# Interface edits in an antibody Fv against a UPF0758 family protein

The target was a UPF0758 family protein from Gammaproteobacteria, or possibly one domain of it. Its site comprised helices and adjoining loops that presented both charged and nonpolar side chains.

Target sequence: MSERYSEYFSPVTPITKDAFKTRPCSLPLSHPDFKRPLASEVKALRKILGFSQADLGRLAGKRVTSKGCSHVRKWETDENKSEHRSIDLGVWRMMLYCAGVCSIGDDLDFIYNH

Starting Fv: VH: EVQLEQSGAELMKPGASVKISCKATGYTFTSYFMEWIKQRPGHSLEWIGEILPFRGKTYYNEKVKGKVTFTADASSNTAYMQLSSLTSEDSAVYYCARSGHDKHYWGQGTTLTVSS VL: DIELTQSPATLSVTPGDSVSLSCRASQSVENVLHWYQQKSHESPRLLIKYAKTRDSGIPSRFSGSGSGTDFTLSINSVETEDFGVYFCQQTFKEPLTFGGGTKLDIK

Backbone model:
Amino acid sequence: MSERYSEYFSPVTPITKDAFKTRPCSLPLSHPDFKRPLASEVKALRKILGFSQADLGRLAGKRVTSKGCSHVRKWETDENKSEHRSIDLGVWRMMLYCAGVCSIGDDLDFIYNH
Amino acid sequence: EVQLEQSGAELMKPGASVKISCKATGYTFTSYFMEWIKQRPGHSLEWIGEILPFRGKTYYNEKVKGKVTFTADASSNTAYMQLSSLTSEDSAVYYCARSGHDKHYWGQGTTLTVSS
Amino acid sequence: DIELTQSPATLSVTPGDSVSLSCRASQSVENVLHWYQQKSHESPRLLIKYAKTRDSGIPSRFSGSGSGTDFTLSINSVETEDFGVYFCQQTFKEPLTFGGGTKLDIK
């Protein structure tokens, strides 16, 4: 598996937390090879964590109703759709921390050594 | 530092149930998956499944469906694996393990012996 | 399920020899494959993660290579402390699976 995962076509969506570790979306946010997670990756990691869309919305500080969270739904909408919105990168890092893909200590070490 | 301490050896009769514990220290228990692994004598390691203690999200190997139940108690930082309807094929060493981004920690193992 | 086939099943060597242990996956696991060492009466010890990366504190005589379906653990100049069983594990797809192991016997 390549460490540089910069192309957008036909990447296998990770279905385990370890498979996420090697993806560009799991790199520190200031890493030059970092790439924003795809909508499919946001959904996959949420499912790995066992979060409902409402759970993720609460983690993100977004408005949550009995119907769920529209922000999360839009983050998980295919990038081709006009309703798609990019996930807040801070929220994405929190999800990675929750899954054990990375830790805040690792991110701090990165910024101090780079 | 990170330590996983498992409950002691168990000697059980066929048909019984047993609950094996794994107490975690040195990290935020609710934030990491806890893995459970079985090793029968002379056999390889077999992944049983995992639990994320935050919401009790569990994943089971289909081969153990109906045999195994994972639980977690955040107040005591302890994960549990219950095995039901024990048979001699359940005799094994059982490990808990925390796997994460770049560090892996294993419990010392719990030996289960099922004999009539 | 992704099956991992390890070979050889047993390998007998003299200290100082260099050896290679094979792990073959039934379908691609990319690089999400790890190597463990297990000595008698001990928990497994992580050696190599993500096919090629040594875990902290692992001697440089251990190295990993491969990707996709074919993986190799190499031990350069085997030492007497290296005896035991070596397992590969994939964590790319559930269920997570281990290979059958290679027993390294050292005279």
């Amino acid at each position: 598996m390549s460490e540089r995962y910069s192309e957008y076509f036909s990447p296998v969506t990770p279905i385990t937390k370890d498979a996420f570790k090697t993806r560009p979306c799991s790199l520190p946010l200031s890493h030059p090879d970092f790439k924003r997670p795809l909508a499919s990756e946001v959904k996959a990691l949420r499912k790995i964590l066992g979060f409902s869309q409402a759970d993720l919305g609460r983690l993100a500080g977004k408005r949550v109703t009995s119907k769920g969270c529209s922000h999360v739904r839009k983050w998980e909408t295919d990038e081709n759709k006009s309703e798609h919105r990019s996930i807040d990168l801070g929220v994405w890092r929190m999800m990675l921390y929750c899954a054990g893909v990375c830790s805040i200590g690792d991110d701090l070490d990165f910024i101090y050594n780079h | 530092e990170v330590q996983l301490e498992q409950s002691g050896a168990e000697l059980m009769k066929p048909g019984a149930s047993v609950k094996i514990s794994c107490k975690a220290t040195g990290y935020t228990f609710t934030s990491y998956f806890m893995e459970w692994i079985k090793q029968r004598p002379g056999h390889s390691l077999e992944w049983i499944g995992e639990i994320l203690p935050f919401r009790g999200k569990t994943y089971y190997n289909e081969k153990v469906k109906g045999k195994v139940t994972f639980t977690a108690d955040a107040s005591s930082n302890t994960a549990y694996m219950q095995l039901s309807s024990l048979t001699s094929e359940d005799s094994a060493v059982y490990y808990c393990a925390r796997s994460g981004h770049d560090k892996h920690y294993w419990g010392q193992g719990t030996t289960l012996t099922v004999s009539s | 399920d992704i099956e991992l086939t390890q070979s050889p099943a047993t390998l007998s060597v003299t200290p100082g020899d260099s050896v290679s242990l094979s792990c073959r996956a039934s379908q691609s696991v990319e690089n999400v494959l790890h190597w463990y060492q297990q000595k008698s009466h001990e928990s497994p010890r992580l050696l190599i993660k993500y096919a090629k990366t040594r875990d902290s504190g692992i001697p440089s005589r251990f190295s990993g290579s491969g990707s996709g379906t074919d993986f190799t653990l190499s031990i350069n100049s085997v030492e007497t402390e290296d005896f035991g069983v070596y397992f590969c594990q994939q964590t790319f797809k559930e269920p997570l699976t281990f290979g059958g192991g290679t027993k390294l016997d050292i005279k």

All structures and outcomes here were predicted by a model, not measured, and real binding may differ. Numbering is sequential along each chain, and binder residues are marked heavy or light. Each mutant was made from, and compared with, the best design so far, called the incumbent.

## Heavy CDRs and the adjoining light loops

Heavy Phe54 to Ile with heavy His104 to Tyr improved predicted binding. Heavy Ile54 gave up the ring's contact with target Phe51, but heavy Arg55 settled there and no longer lay near the like-charged target Arg58. Heavy Tyr104 formed a hydrogen bond to target Asp18 that histidine had lacked. Either edit could have helped, and both were kept.

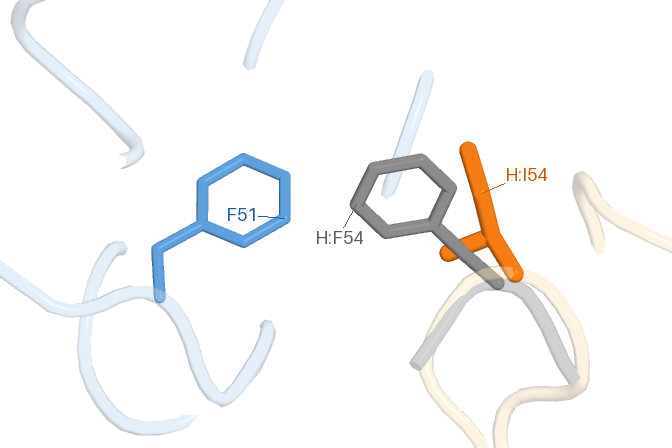
Heavy Phe54 to Ile beside target Phe51, with the old side chain gray, the new one orange and the target blue. The close-ups each come from a single predicted structure, whose polar contacts are dashed; the text counts only contacts that most of the models share.

Heavy Phe33 to Tyr with heavy His101 to Tyr ranked far worse. Heavy Phe33 had rested against target Lys17 and Ile48, while heavy His101 had lain along target Gly100 to Ser103 and hydrogen-bonded to target Asp106. The mutant could not be placed reliably, leaving the cause open.

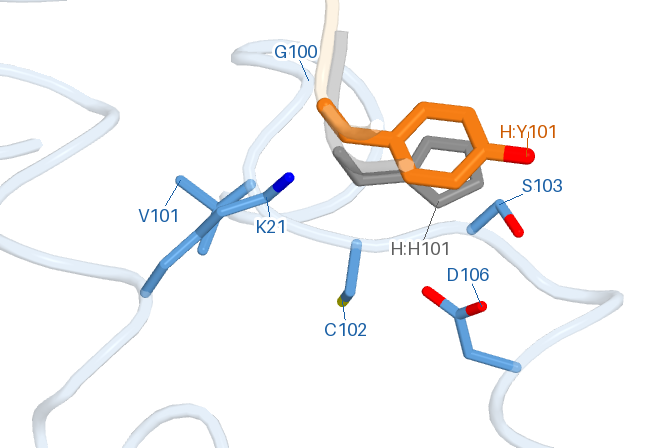
Heavy His101 to Tyr with target Lys21, Gly100 to Ser103 and Asp106.

Pairing heavy His101 to Tyr with light Glu94 to Tyr was superior by the score. Heavy Tyr101 lost the bond to target Asp106 but preserved the backbone hydrogen bond and loop packing. Light Tyr94 lay against target Thr16, which glutamate had only grazed. Both edits were carried forward, and suspicion for the preceding loss fell on heavy Tyr33.

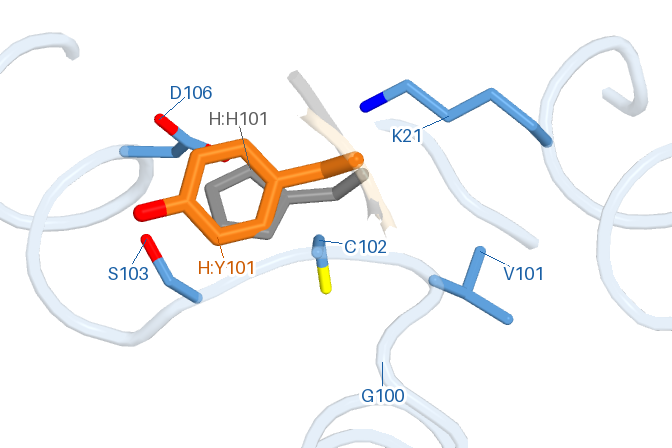
Heavy His101 to Tyr beside target Gly100 to Ser103 and Asp106.

Heavy Gly56 to Leu with light Asn31 to Ile ranked better and became the incumbent. Heavy Leu56 made no lasting target contact. Light Ile31 turned a marginal contact with target Thr22 into packing, plausibly because a nonpolar side chain suited the threonine methyl group, although the edits were not tested apart.

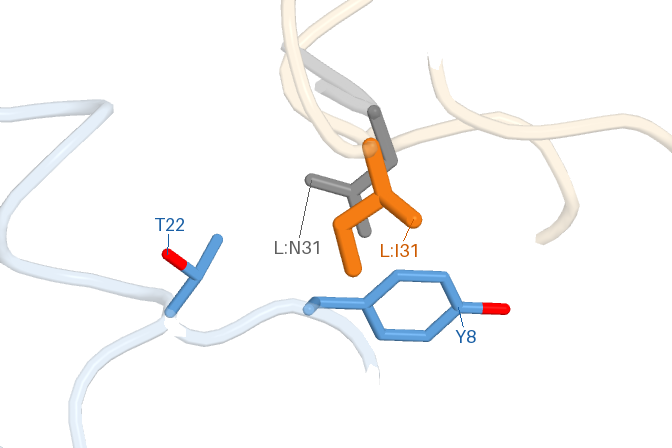
Light Asn31 to Ile with target Tyr8 and Thr22.

## Light CDRs around target Thr16 to Arg23

Predicted binding was reduced by heavy Gly100 to Phe with light Thr91 to Lys. The added ring only brushed target Ser103. Light Lys91 lost the threonine's hydrogen bond to target Asp18 and brought positive charge near target Lys17, a likely repulsion. Light Tyr50 also lost contacts with that aspartate.

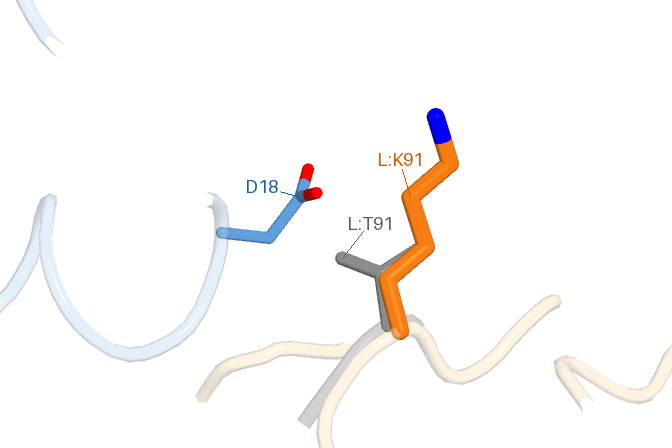
Light Thr91 to Lys beside target Asp18.

Light Ile31 to Val with light Phe92 to Trp left predicted binding essentially unchanged. The shorter valine loosened contact with target Thr22, whereas the larger tryptophan retained target Ala19 and reached target Arg23. The effects may have cancelled, and the incumbent stayed.

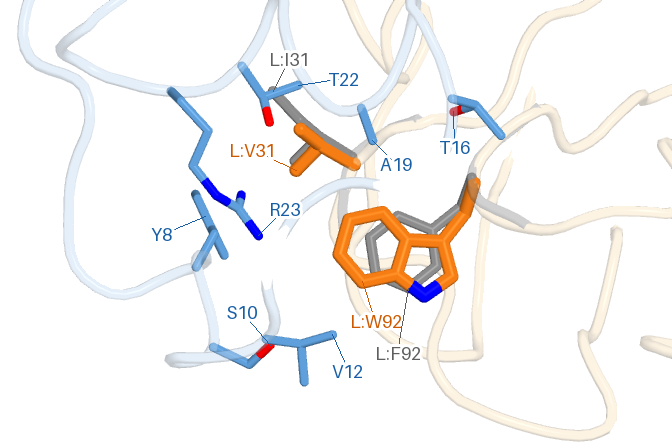
Light Phe92 to Trp and Ile31 to Val with target Tyr8, Ala19, Thr22 and Arg23.

The mutant carrying light Val32 to Pro and light Tyr50 to Thr was far inferior by the score. Proline still met target Asp18. Light Tyr50, however, had hydrogen-bonded to that residue and spanned target Lys21 and Thr22, and threonine appeared too short to replace it.

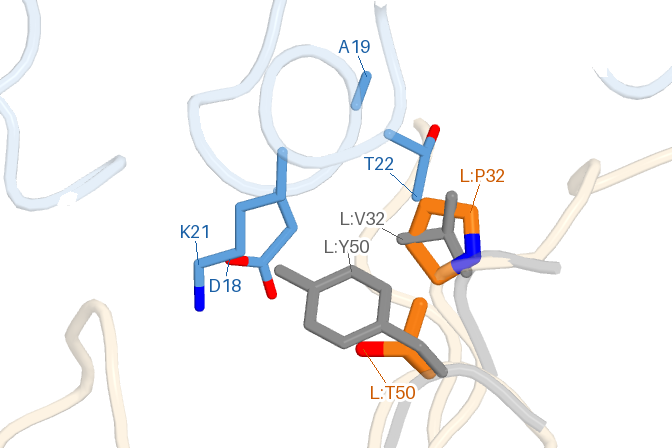
Light Tyr50 to Thr and Val32 to Pro with target Asp18, Ala19, Lys21 and Thr22.

Light Glu30 to Phe with light Tyr94 to Leu greatly reduced predicted binding. The glutamate had formed a salt bridge with target Arg23 and a hydrogen bond with target Ser10, neither possible for a phenyl ring, and the tyrosine had covered target Thr16. No dependable pose emerged to show which loss mattered.

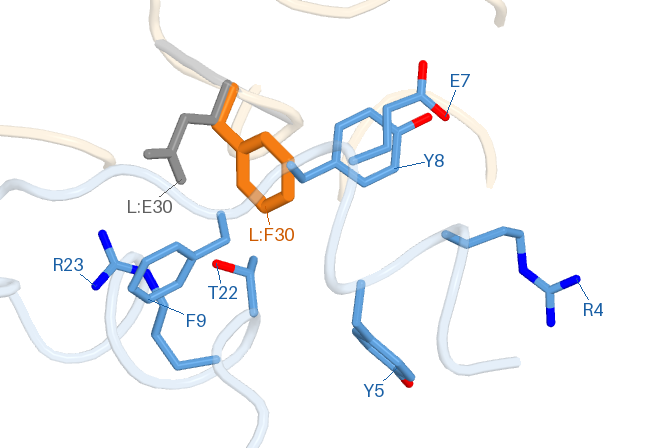
Light Glu30 to Phe, overlaid on the incumbent's pose, with target Tyr8, Thr22 and Arg23.

## CDR-H1 and CDR-H2 at target Lys17 and Ile48

Heavy Phe33 to Leu with heavy Lys57 to Arg ranked far worse. Leucine lost target Ile48 and scarcely reached target Lys17. Although arginine added a hydrogen bond to the target Ile48 backbone, the Fv shifted and other heavy contacts fell away, suggesting that the ring had helped seat it.

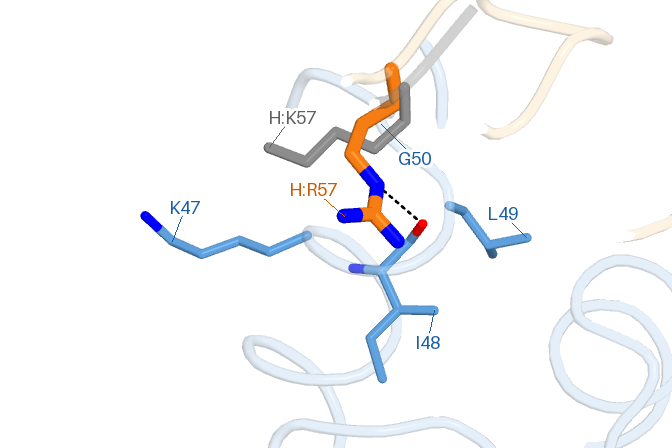
Heavy Lys57 to Arg beside target Lys47 to Gly50.

Combining heavy Phe33 to Leu with heavy Gly100 to Ala was also far inferior by the score. Both original residues had bordered target Lys17, the glycine only loosely. The mutant's placement was uncertain, but the recurring leucine was a plausible cause.

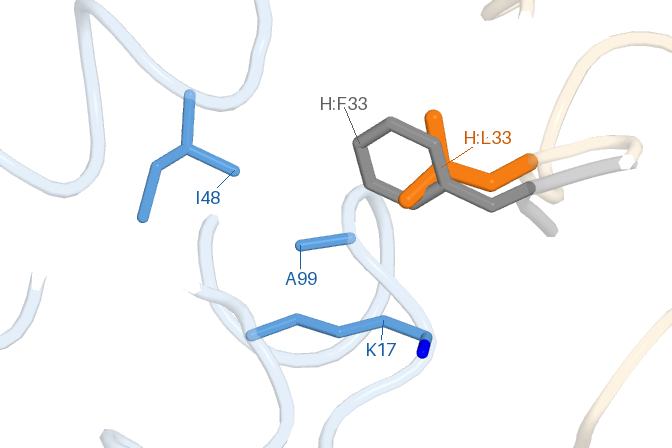
Heavy Phe33 to Leu, overlaid on the incumbent's pose, with target Lys17, Ile48 and Ala99.

With heavy Phe33 to Tyr and light Ile31 to Val, predicted binding was sharply reduced. Both residues kept their packing, and tyrosine even bonded to the target Ile48 backbone, so local contacts did not explain the drop. Elsewhere, heavy Tyr32 lost target Gly100 and heavy Ile54 lost a contact it had acquired with target Phe51. Since valine had been tolerated earlier, the added hydroxyl was the likelier liability.

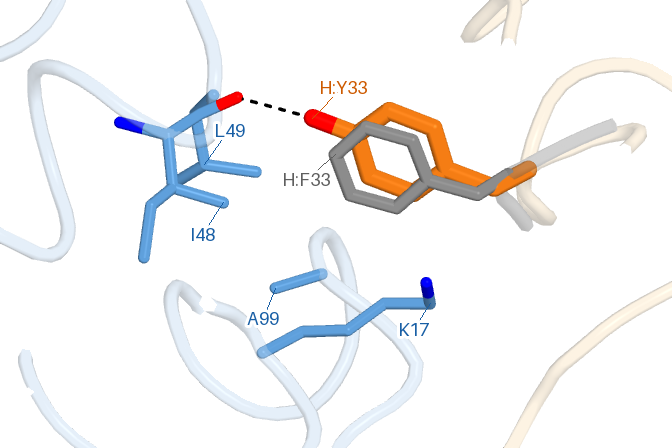
Heavy Phe33 to Tyr with target Lys17, Ile48, Leu49 and Ala99.

## CDR-H2 and CDR-L3

Heavy Pro53 to Leu with light Phe92 to Asn ranked better, and both edits were kept. Neither residue at heavy 53 held the target, and asparagine weakened contacts with target Thr16 and Ala19. The benefit may have been indirect: heavy Glu35 gained a salt bridge to target Lys17, and heavy Tyr59 gained bonds to the target Lys47 and Ile48 backbone, restoring contacts of the starting design.

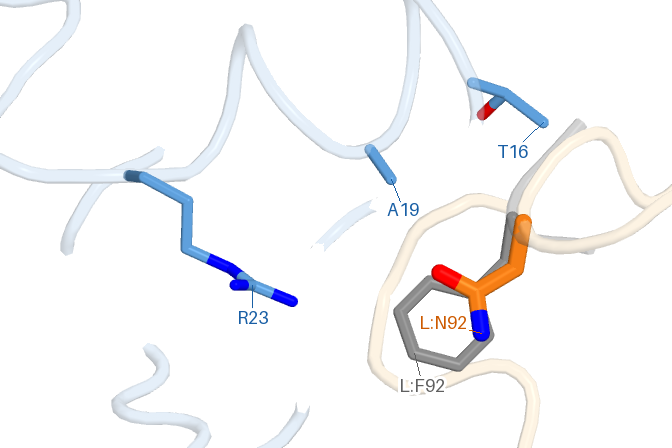
Light Phe92 to Asn with target Thr16, Ala19 and Arg23.

Heavy Leu52 to Ile with heavy Arg55 to Gly greatly reduced predicted binding. Isoleucine maintained contact with target Leu49, but glycine surrendered both the packing against target Phe51 and the salt bridge to target Asp55. Arginine's long stem and charged tip had probably suited this mixed patch.

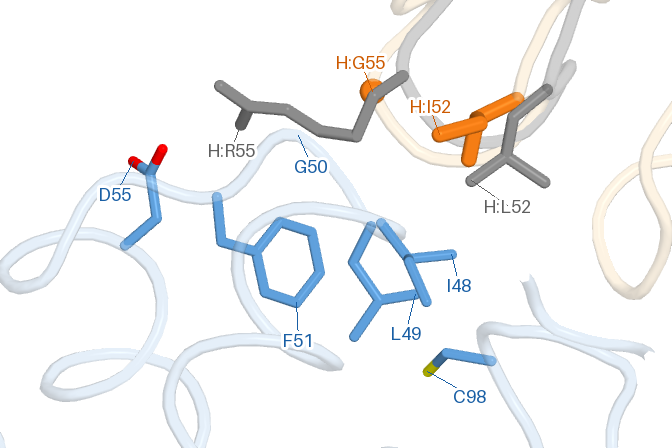
Heavy Leu52 to Ile and Arg55 to Gly with target Leu49, Phe51 and Asp55.

## CDR-H3 and the surrounding loops

Heavy Tyr104 to Arg with light Glu30 to Ile was inferior by the score. The tyrosine by then had no stable target contact, and arginine added a salt bridge to target Asp18. Isoleucine, however, lost the polar bonds to target Ser10 and Arg23, which, with losses elsewhere, may have outweighed that gain.

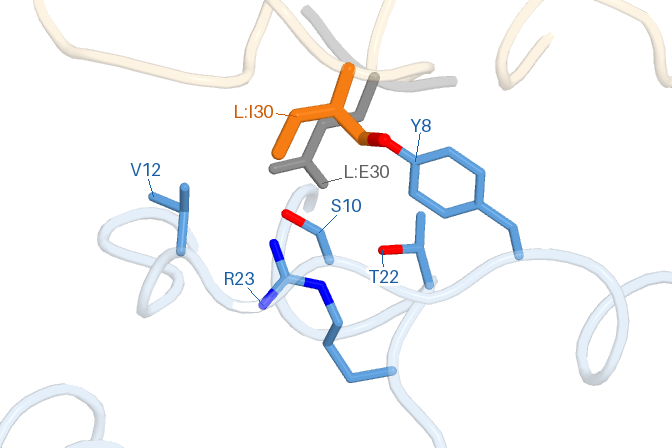
Light Glu30 to Ile with target Tyr8, Ser10 and Arg23.

The combination of heavy Tyr101 to Phe and light Tyr94 to Leu ranked far worse and yielded no trustworthy pose. Phenylalanine lacked the hydroxyl that bonded to the target Tyr97 backbone in the incumbent. Light Leu94, replacing the ring on target Thr16, had also featured in an earlier large loss, so either edit could have been responsible.

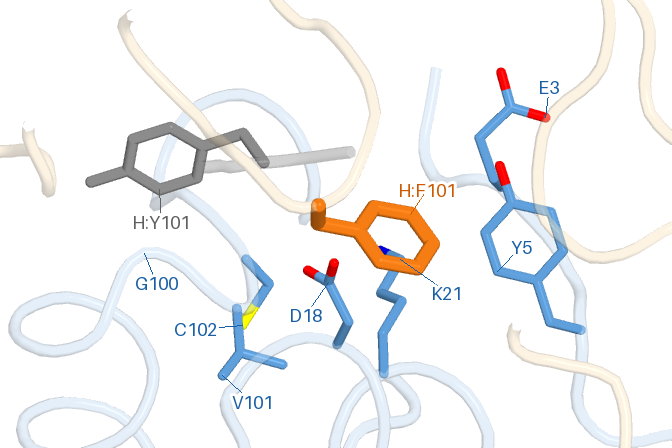
Heavy Tyr101 to Phe, overlaid on the incumbent's pose, with target Lys21 and Gly100 to Cys102.

Predicted binding was much reduced by heavy Tyr101 to Thr with light Thr91 to Tyr. Heavy Thr101 still touched the target loop but lost the hydrogen bonds to target Tyr97 and Gly100. Light Tyr91 rested on target Asp18 without bonding to it. The Fv shifted, perhaps because both chains had lost polar anchors.

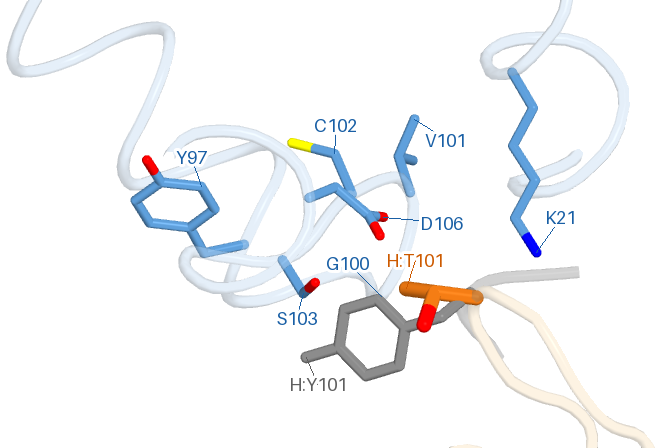
Heavy Tyr101 to Thr with target Tyr97 and Gly100 to Ser103.

Heavy Leu52 to Asn with heavy Gly100 to Phe proved far inferior by the score, and its pose was unresolved. A polar amide was probably a poor substitute against target Leu49, and a ring may have crowded the space the glycine had occupied near target Lys17.

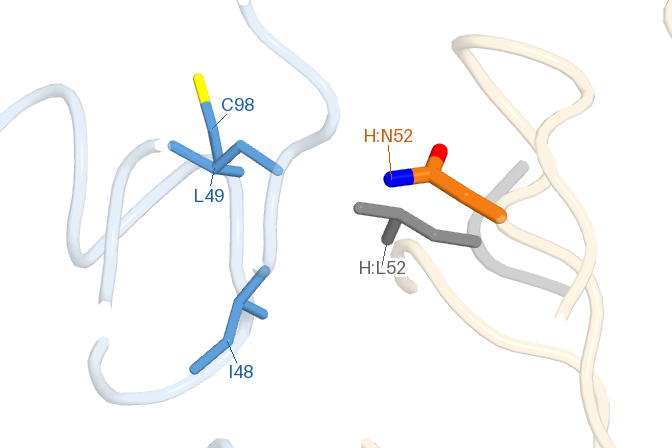
Heavy Leu52 to Asn, overlaid on the incumbent's pose, with target Ile48, Leu49 and Cys98.

Light Glu30 to Asp with light Tyr50 to Ser ranked far worse. Aspartate kept the charge but, one methylene shorter, lost the bonds to target Ser10 and Arg23. Serine merely skimmed target Thr22, where tyrosine had also covered target Tyr5, Asp18 and Lys21. Reach seemed to matter at both positions.

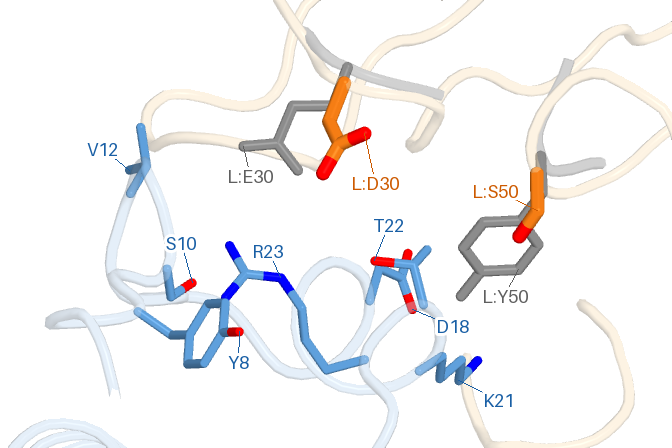
Light Glu30 to Asp and Tyr50 to Ser with target Ser10, Asp18, Lys21, Thr22 and Arg23.

## The whole interface

The best design was the incumbent established by heavy Pro53 to Leu and light Phe92 to Asn. It also carried heavy Phe54 to Ile, Gly56 to Leu, His101 to Tyr and His104 to Tyr, with light Asn31 to Ile and Glu94 to Tyr. It ranked far better than the start, and its interface was confidently predicted.

Final Fv: VH: EVQLEQSGAELMKPGASVKISCKATGYTFTSYFMEWIKQRPGHSLEWIGEILLIRLKTYYNEKVKGKVTFTADASSNTAYMQLSSLTSEDSAVYYCARSGYDKYYWGQGTTLTVSS VL: DIELTQSPATLSVTPGDSVSLSCRASQSVEIVLHWYQQKSHESPRLLIKYAKTRDSGIPSRFSGSGSGTDFTLSINSVETEDFGVYFCQQTNKYPLTFGGGTKLDIK

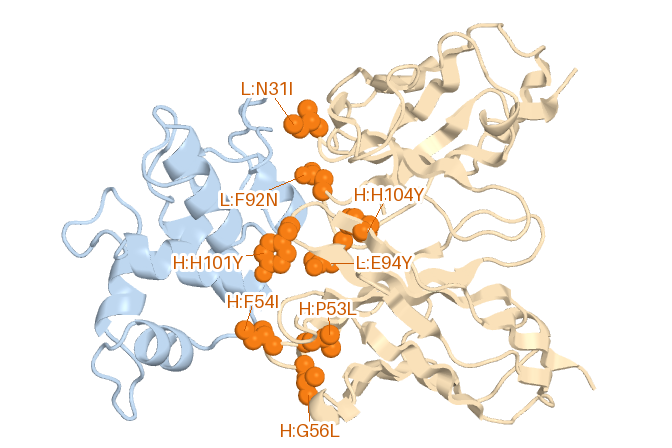
The final complex, with the target pale blue, the binder pale orange and side chains differing from the start as orange spheres.

On the heavy chain, the predictions favored phenylalanine at 33 and glutamate at 35 against target Lys17, a nonpolar residue at 52 against target Leu49, and arginine at 55 across target Phe51 and Asp55. Tyrosines at heavy 59 and 101 bonded to exposed target backbone, the latter also lying along the target Gly100 to Ser103 loop.

On the light chain, they favored glutamate at 30 to reach target Ser10 and Arg23, a branched nonpolar residue at 31 near target Thr22, tyrosine at 50 and threonine at 91 to bond with target Asp18, and tyrosine at 94 over target Thr16.

They argued against leucine or tyrosine at heavy 33, replacing heavy Gly100, small residues at heavy 55, heavy 101 or light 50, nonpolar or shorter residues at light 30, lysine or tyrosine at light 91, and leucine at light 94. Because the edits came in pairs, these preferences remained inferences, and a new hydrogen bond or salt bridge did not ensure better predicted binding when established contacts were lost.